The target is a bacterial polymerase beta nucleotidyltransferase domain-containing protein.

Target sequence: MNFGLTDMQLDEIIKIISQFDEIESALFFGSRAMNNHKEASDVDIALKGHRVSIDISNKVHSLLEETNLPFFFDVLNYNTLNNEELKYQIDRQGIQFYTNHN

Starting minibinder: MSESQEAMAIYIRYVDEHLKDPEDLERFIRKGLHILARQFGKGGTDDSKITLTFGDEEYTFTLKDYKEILEELIEIAKKR

A model of the two together, with the target as the first chain:
Amino acid sequence: MNFGLTDMQLDEIIKIISQFDEIESALFFGSRAMNNHKEASDVDIALKGHRVSIDISNKVHSLLEETNLPFFFDVLNYNTLNNEELKYQIDRQGIQFYTNHN
Amino acid sequence: MSESQEAMAIYIRYVDEHLKDPEDLERFIRKGLHILARQFGKGGTDDSKITLTFGDEEYTFTLKDYKEILEELIEIAKKR
């Protein structure tokens, strides 16, 4: 399952996320995780890790938006998420695409 | 037809065929304009190269040609 991304596009996203040791795992959520996305749908990413700060999630977002990938990105920090319905969606329907070996 | 003009036509047709939803095409164009502005803001010129992926293909254009591609896609979106 490629979430509507090519292997090269997925690899580019992973290379950016893997620059941050604080990130323990990353999941797609939203339409791409539910396989009901459109071609230009946003790429919705949840970051997990007890050391993930707002500064880290903001920097990941900035680096993703600096690519030539033809998508807008939404990046959120799972640990600080206050929206219980969204947290439940990520827990049930989120699909992990990256995990840190540290 | 030059190689660059051929590649532009192929890319435009591919986008037009795959992004039929008006909102989907509009979002794609908006992201493209954002990419173009960033490239010029980082010191790019008309002759600078950009590589884009769409579908399972890579396309390399000058920034001048990419601007023309986006202008053409805007015209397509207006006709929808």
């Amino acid at each position: 399952m490629n979430f509507g991304l090519t292997d090269m596009q997925l690899d580019e996203i992973i290379k950016i996320i893997s620059q941050f040791d604080e990130i323990e795992s990353a999941l797609f959520f939203g339409s791409r995780a539910m396989n009901n996305h459109k071609e230009a749908s946003d790429v919705d990413i949840a970051l997990k890790g007890h050391r993930v700060s707002i500064d880290i999630s903001n920097k990941v977002h900035s680096l993703l938006e600096e690519t030539n990938l033809p998508f807008f990105f939404d990046v959120l920090n799972y640990n600080t998420l206050n929206n219980e319905e969204l947290k439940y969606q990520i827990d049930r329907q989120g699909i992990q695409f990256y995990t840190n070996h540290n | 037809m030059s190689e660059s003009q051929e590649a532009m036509a192929i890319y435009i047709r591919y986008v037009d065929e795959h992004l039929k939803d008006p909102e989907d095409l509009e979002r794609f164009i908006r992201k493209g304009l954002h990419i173009l502005a960033r490239q010029f803001g980082k010191g790019g010129t008309d002759d600078s190269k950009i590589t884009l992926t769409f579908g399972d293909e890579e396309y390399t254009f000058t920034l001048k040609d990419y601007k023309e591609i986006l202008e053409e896609l805007i015209e397509i979106a207006k006709k929808r």

All the structures and binding outcomes we look at are computed by a model, and none has been measured.

## Mutant 1: T53Y

We begin with T53Y, on the binder's first strand, and predicted affinity hardly moves. Threonine only grazes the target's Q9 and P70. Tyrosine rests against target M8 and has a backbone hydrogen bond to Q9, but these contacts bring no clear benefit. The starting design remains our reference, the one to beat.

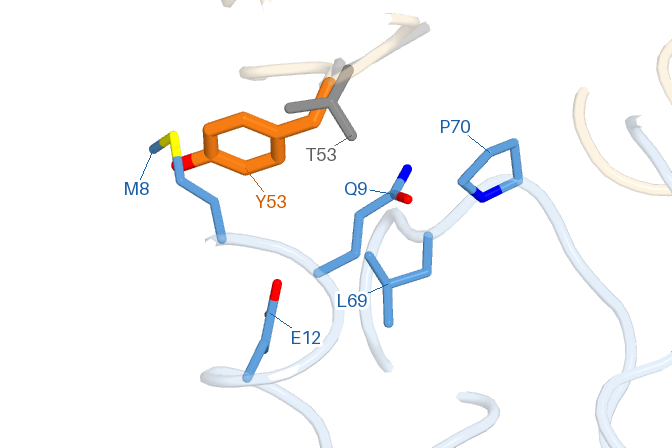
T53Y, with the old side chain in gray, the new one in orange, and target M8, Q9, E12, L69 and P70 in blue. Only one of the repeated predictions is pictured each time, with dashes for its possible hydrogen bonds; the discussion ignores those that don't recur across predictions.

## Mutant 2: A77L

A77L, in the binder's third helix, gives no real predicted change. Neither alanine nor the larger leucine keeps in contact with the target, and we leave the reference alone.

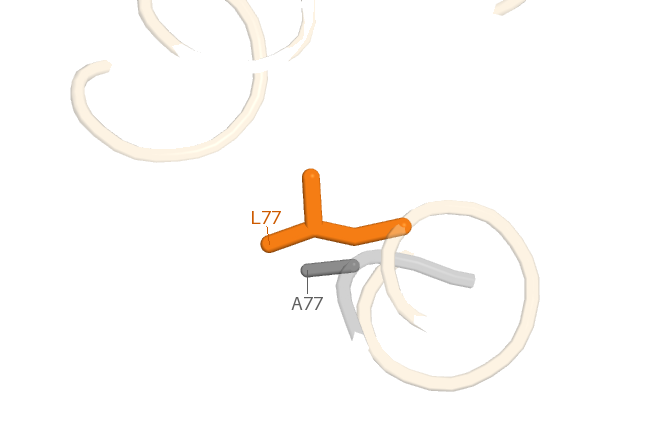
A77L, with no target residue near enough to show.

## Mutant 3: G55R

With G55R, in a binder loop, we get a predicted gain. Glycine just brushes target T6, whereas arginine lies against target E39 and forms a salt bridge with it. A long, positive side chain plausibly helps by reaching an acid that glycine cannot. Elsewhere, binder F28 picks up target A40, and binder R27 lets go of target F72. This mutant becomes the reference.

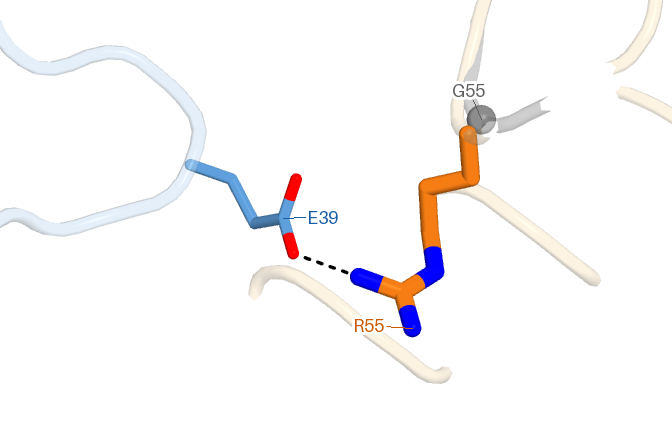
G55R beside target E39.

## Mutant 4: K20S and T53P

Now we pair K20S, in a loop, with T53P, on the first strand, and the design is more likely to bind, by the model. Position 20 has no lasting target contact either way. At 53, threonine's hydrogen bond to target Q9, present in this reference, gives way to proline packing against target N68 and L69. Binder R27 regains target F72, while binder R27 and F28 lose target A40, and binder Q39 loses its hydrogen bond to target N68.

Proline's compact ring may suit this target loop, though we cannot divide the credit between the edits. Both go into the reference.

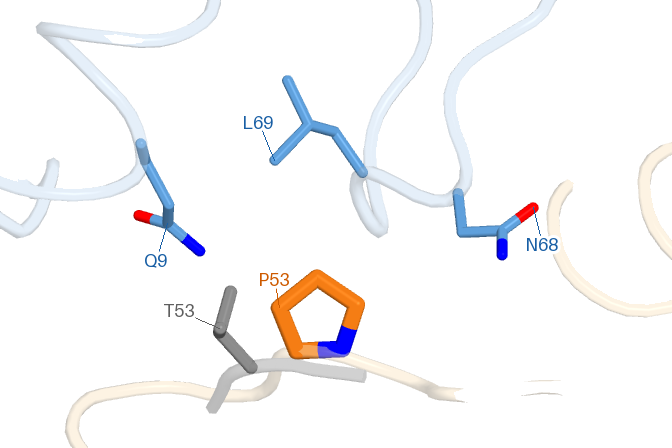
T53P with target Q9, N68 and L69.

## Mutant 5: R27M

Predicted affinity is lower for R27M, in the second helix. Methionine still sits against target F72, but it is uncharged and cannot keep arginine's salt bridge to target D42. Binder R30 also comes off F72. The missing charge pair is a likely cause, and we keep arginine.

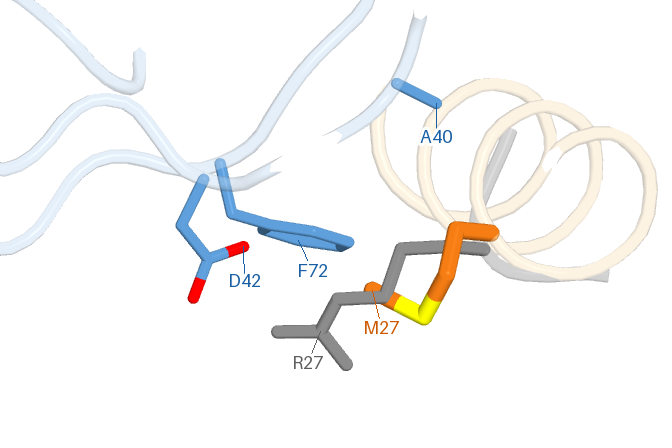
R27M with target A40, D42 and F72.

## Mutant 6: D24N and R27K

D24N and R27K, both in the second helix, together produce a large predicted loss. Yet asparagine keeps aspartate's hydrogen bonds to the backbone of target E39 and A40, giving up only the packing against E39. Lysine keeps both the bridge to target D42 and the contact with target F72.

So the contacts don't explain a drop this big. Perhaps a neutral amide accepts those hydrogen bonds less well than a carboxylate, but either edit could be responsible. We take neither forward.

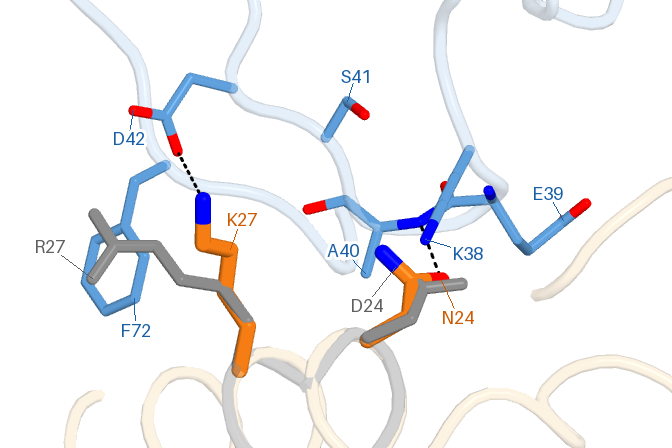
D24N and R27K among target K38, E39, A40, S41, D42 and F72.

## Mutant 7: E58F

On the second strand, E58F leaves the design about as likely to bind, by the model. Glutamate and phenylalanine both lean on target M8, and an aromatic ring apparently adds little there. The reference stands.

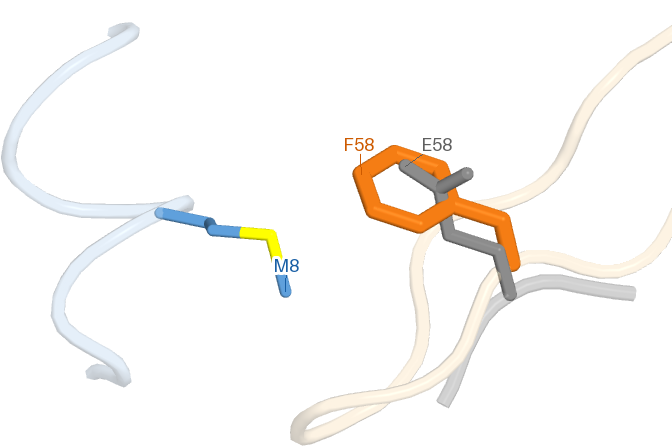
E58F next to target M8.

## Mutant 8: E58D

At the same position, E58D also leaves predicted affinity about level. The shorter aspartate no longer holds its contact with target M8, which suggests that this contact is dispensable. We stay with E58.

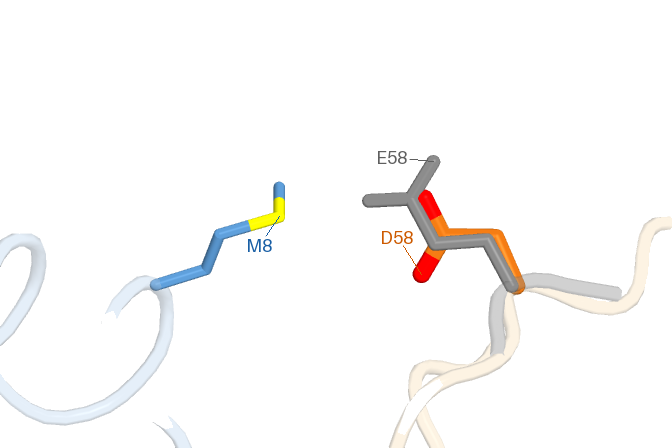
E58D and target M8.

## Mutant 9: K31R

K31R, in the second helix, takes predicted affinity higher. Lysine already forms a salt bridge with target E65, packs against P70, F71 and F72, and hydrogen bonds to the F71 backbone. Arginine keeps all that and adds hydrogen bonds to the target backbone at E65, T67 and L69. Binder R27 also recovers its contact with target A40.

Arginine's flat guanidinium group can donate hydrogen bonds in several directions, which probably suits the backbone carbonyls of this stretch. We carry R31 into the reference.

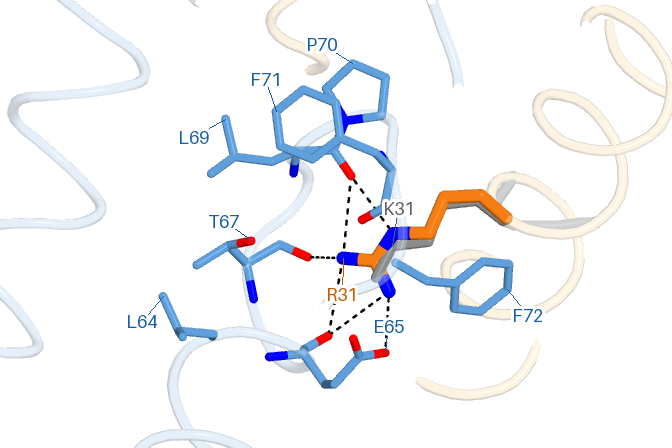
K31R with target L64, E65, T67, L69, P70, F71 and F72.

## Mutant 10: K42R

Farther along that helix, K42R is essentially neutral in the prediction. Lysine has no stable target contact, while arginine reaches target E66 and forms a salt bridge. A new salt bridge, then, need not improve a design. The reference keeps K42.

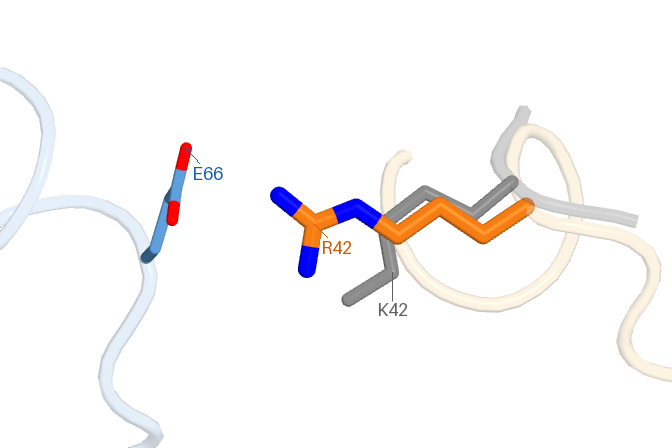
K42R beside target E66.

## Mutant 11: D21E and R27M

Combining the loop edit D21E with the helix edit R27M makes the design less likely to bind, by the model. Glutamate preserves aspartate's packing and salt bridge with target K38. Methionine preserves the packing against target A40 and F72 but again drops the bridge to D42. Since R27M gives a predicted loss on its own, it is the likelier cause. Neither edit is kept.

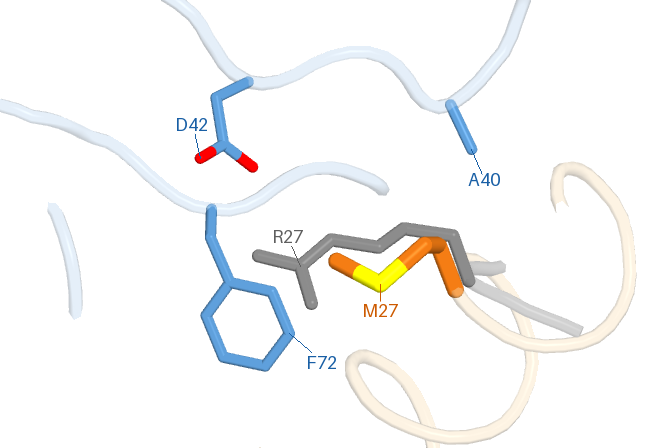
The R27M edit of this pair, with target A40, D42 and F72.

## Mutant 12: G32Y

For G32Y, in the second helix, predicted affinity is far lower. Glycine makes no sustained target contact, and tyrosine adds a hydrogen bond to the backbone of target N68 and packing against P70. But look at the first strand: binder P53 loses target N68 and L69, and binder F54 loses target E39. The bulky ring may be pushing that strand out of place. Glycine stays.

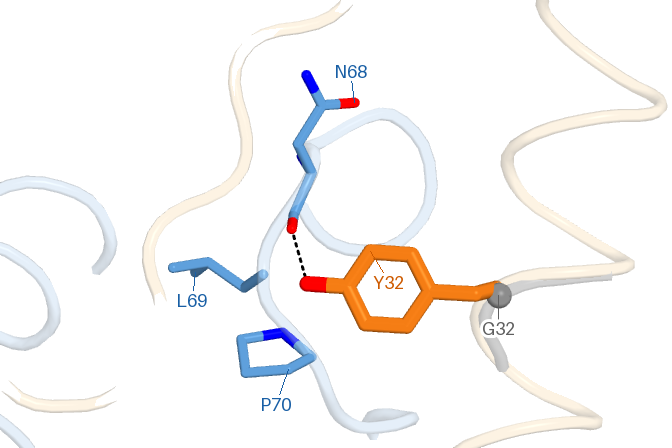
G32Y with target N68, L69 and P70.

## Mutant 13: P53W

Back on the first strand, P53W is a predicted loss. Tryptophan lies against target M8, abandoning proline's contacts with target N68 and L69. Binder F54 comes off target E39, although binder Q39 regains its hydrogen bond to target N68. Tyrosine at 53 also reaches M8 without benefit, so fitting against the target loop seems more useful than reaching that methionine. We keep proline.

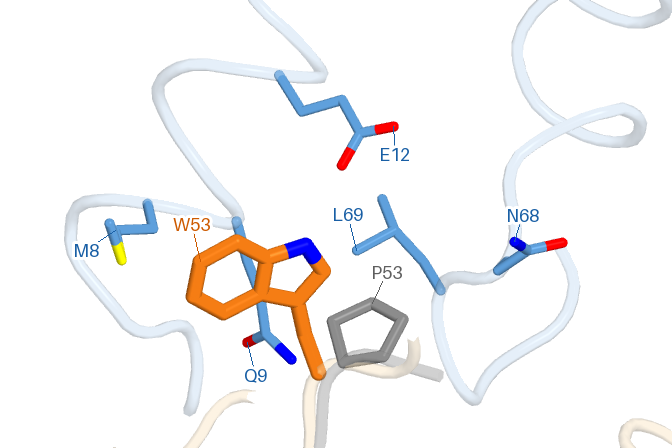
P53W with target M8, Q9, E12, N68 and L69.

## Mutant 14: D21F and R55S

The loop edits D21F and R55S leave the design much less likely to bind, by the model. Neither new residue holds on to the target, so the packing and salt bridges they replace, at target K38 and E39 respectively, disappear. Binder D24 also loses its packing against E39 and its hydrogen bonds to the backbone of target E39 and A40. The charge pairs may anchor this whole patch, though we can't say which matters more. The reference is unchanged.

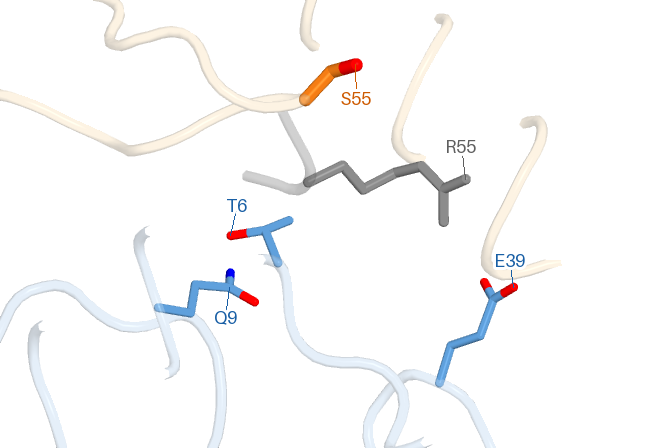
R55S with target T6, Q9 and E39.

## Mutant 15: L19E

A large predicted loss follows from L19E, in a binder loop. Leucine rests against target E39, whereas glutamate only skims E39 and A40. Binder F54 and R55 stop packing against E39 too, and F54 picks up target P70. Putting an acid beside an acid probably adds repulsion while removing nonpolar contact. We retain leucine.

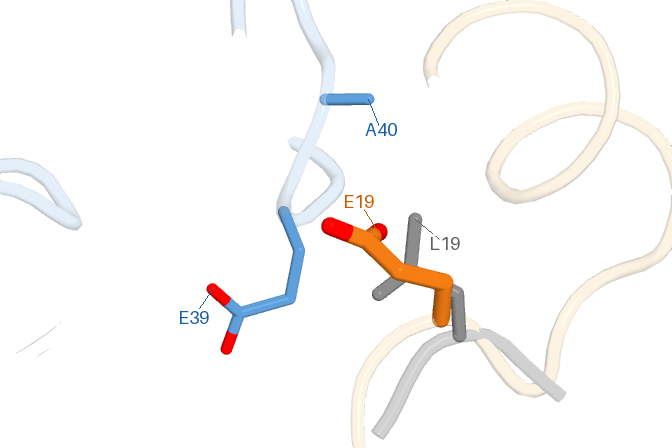
L19E near target E39 and A40.

## Mutant 16: H18A and K67R

H18A in the first helix and K67R in the third make no appreciable difference to predicted affinity. Position 18 has only a glancing contact with target E39, as histidine or alanine, and binder position 67 has no persistent contact in either form. We adopt neither edit.

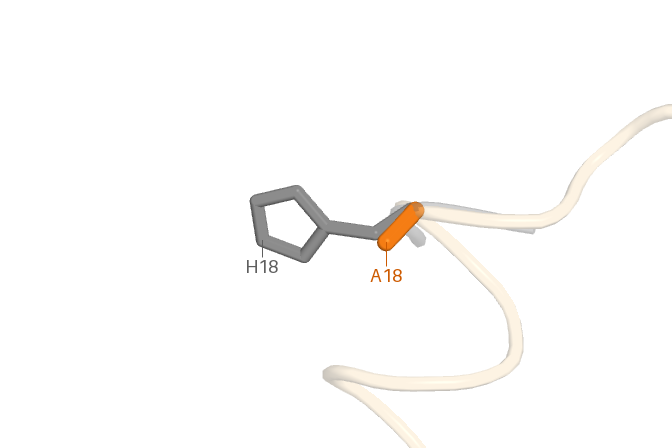
H18A, with no target residue within drawing range.

## The resulting design

Our best design is mutant 9, which carries K20S, K31R, T53P and G55R. By the model, it is far more likely to bind than the starting design, and its interface is predicted with confidence.

Final sequence: MSESQEAMAIYIRYVDEHLSDPEDLERFIRRGLHILARQFGKGGTDDSKITLPFRDEEYTFTLKDYKEILEELIEIAKKR

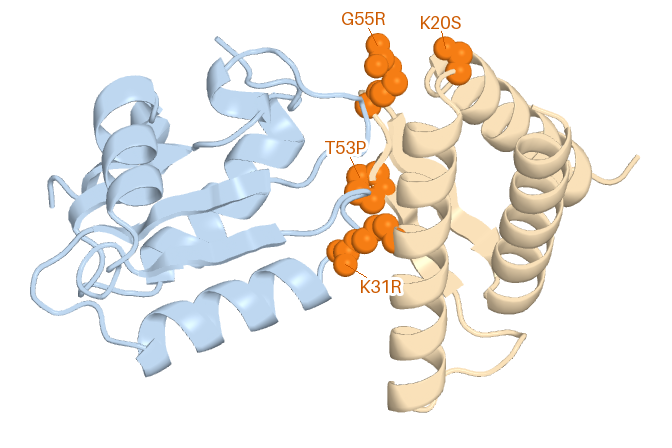
The final complex, with the target in pale blue, the binder in pale orange, and side chains that differ from the start as orange spheres.

So what does this target want from a binder? Along target E65 to F72, the predictions favor hydrogen bonds to the backbone and close packing. Arginine at binder 31 supplies both better than lysine does. Binder F28, R30, H34, I35, R38, I50 and T51 also contact this stretch, though no mutant tests them. Compact residues are favored nearby: glycine over tyrosine at 32, and proline over tryptophan at 53.

Along target K38 to D42, the predictions favor complementary charges: an acid at binder 21 for target K38, arginine at 55 for target E39, and arginine at 27 for target D42. They also favor nonpolar leucine at binder 19 and keeping aspartate at 24 against the target backbone, although the evidence for 21 and 24 comes only from paired edits.

The predictions argue against removing those charges, placing an acid beside target E39, or crowding the target loop around N68 with large rings. Even the conservative pair D24N and R27K is costly, while the edits tried at binder 18, 42, 58, 67 and 77 offer no clear predicted gain.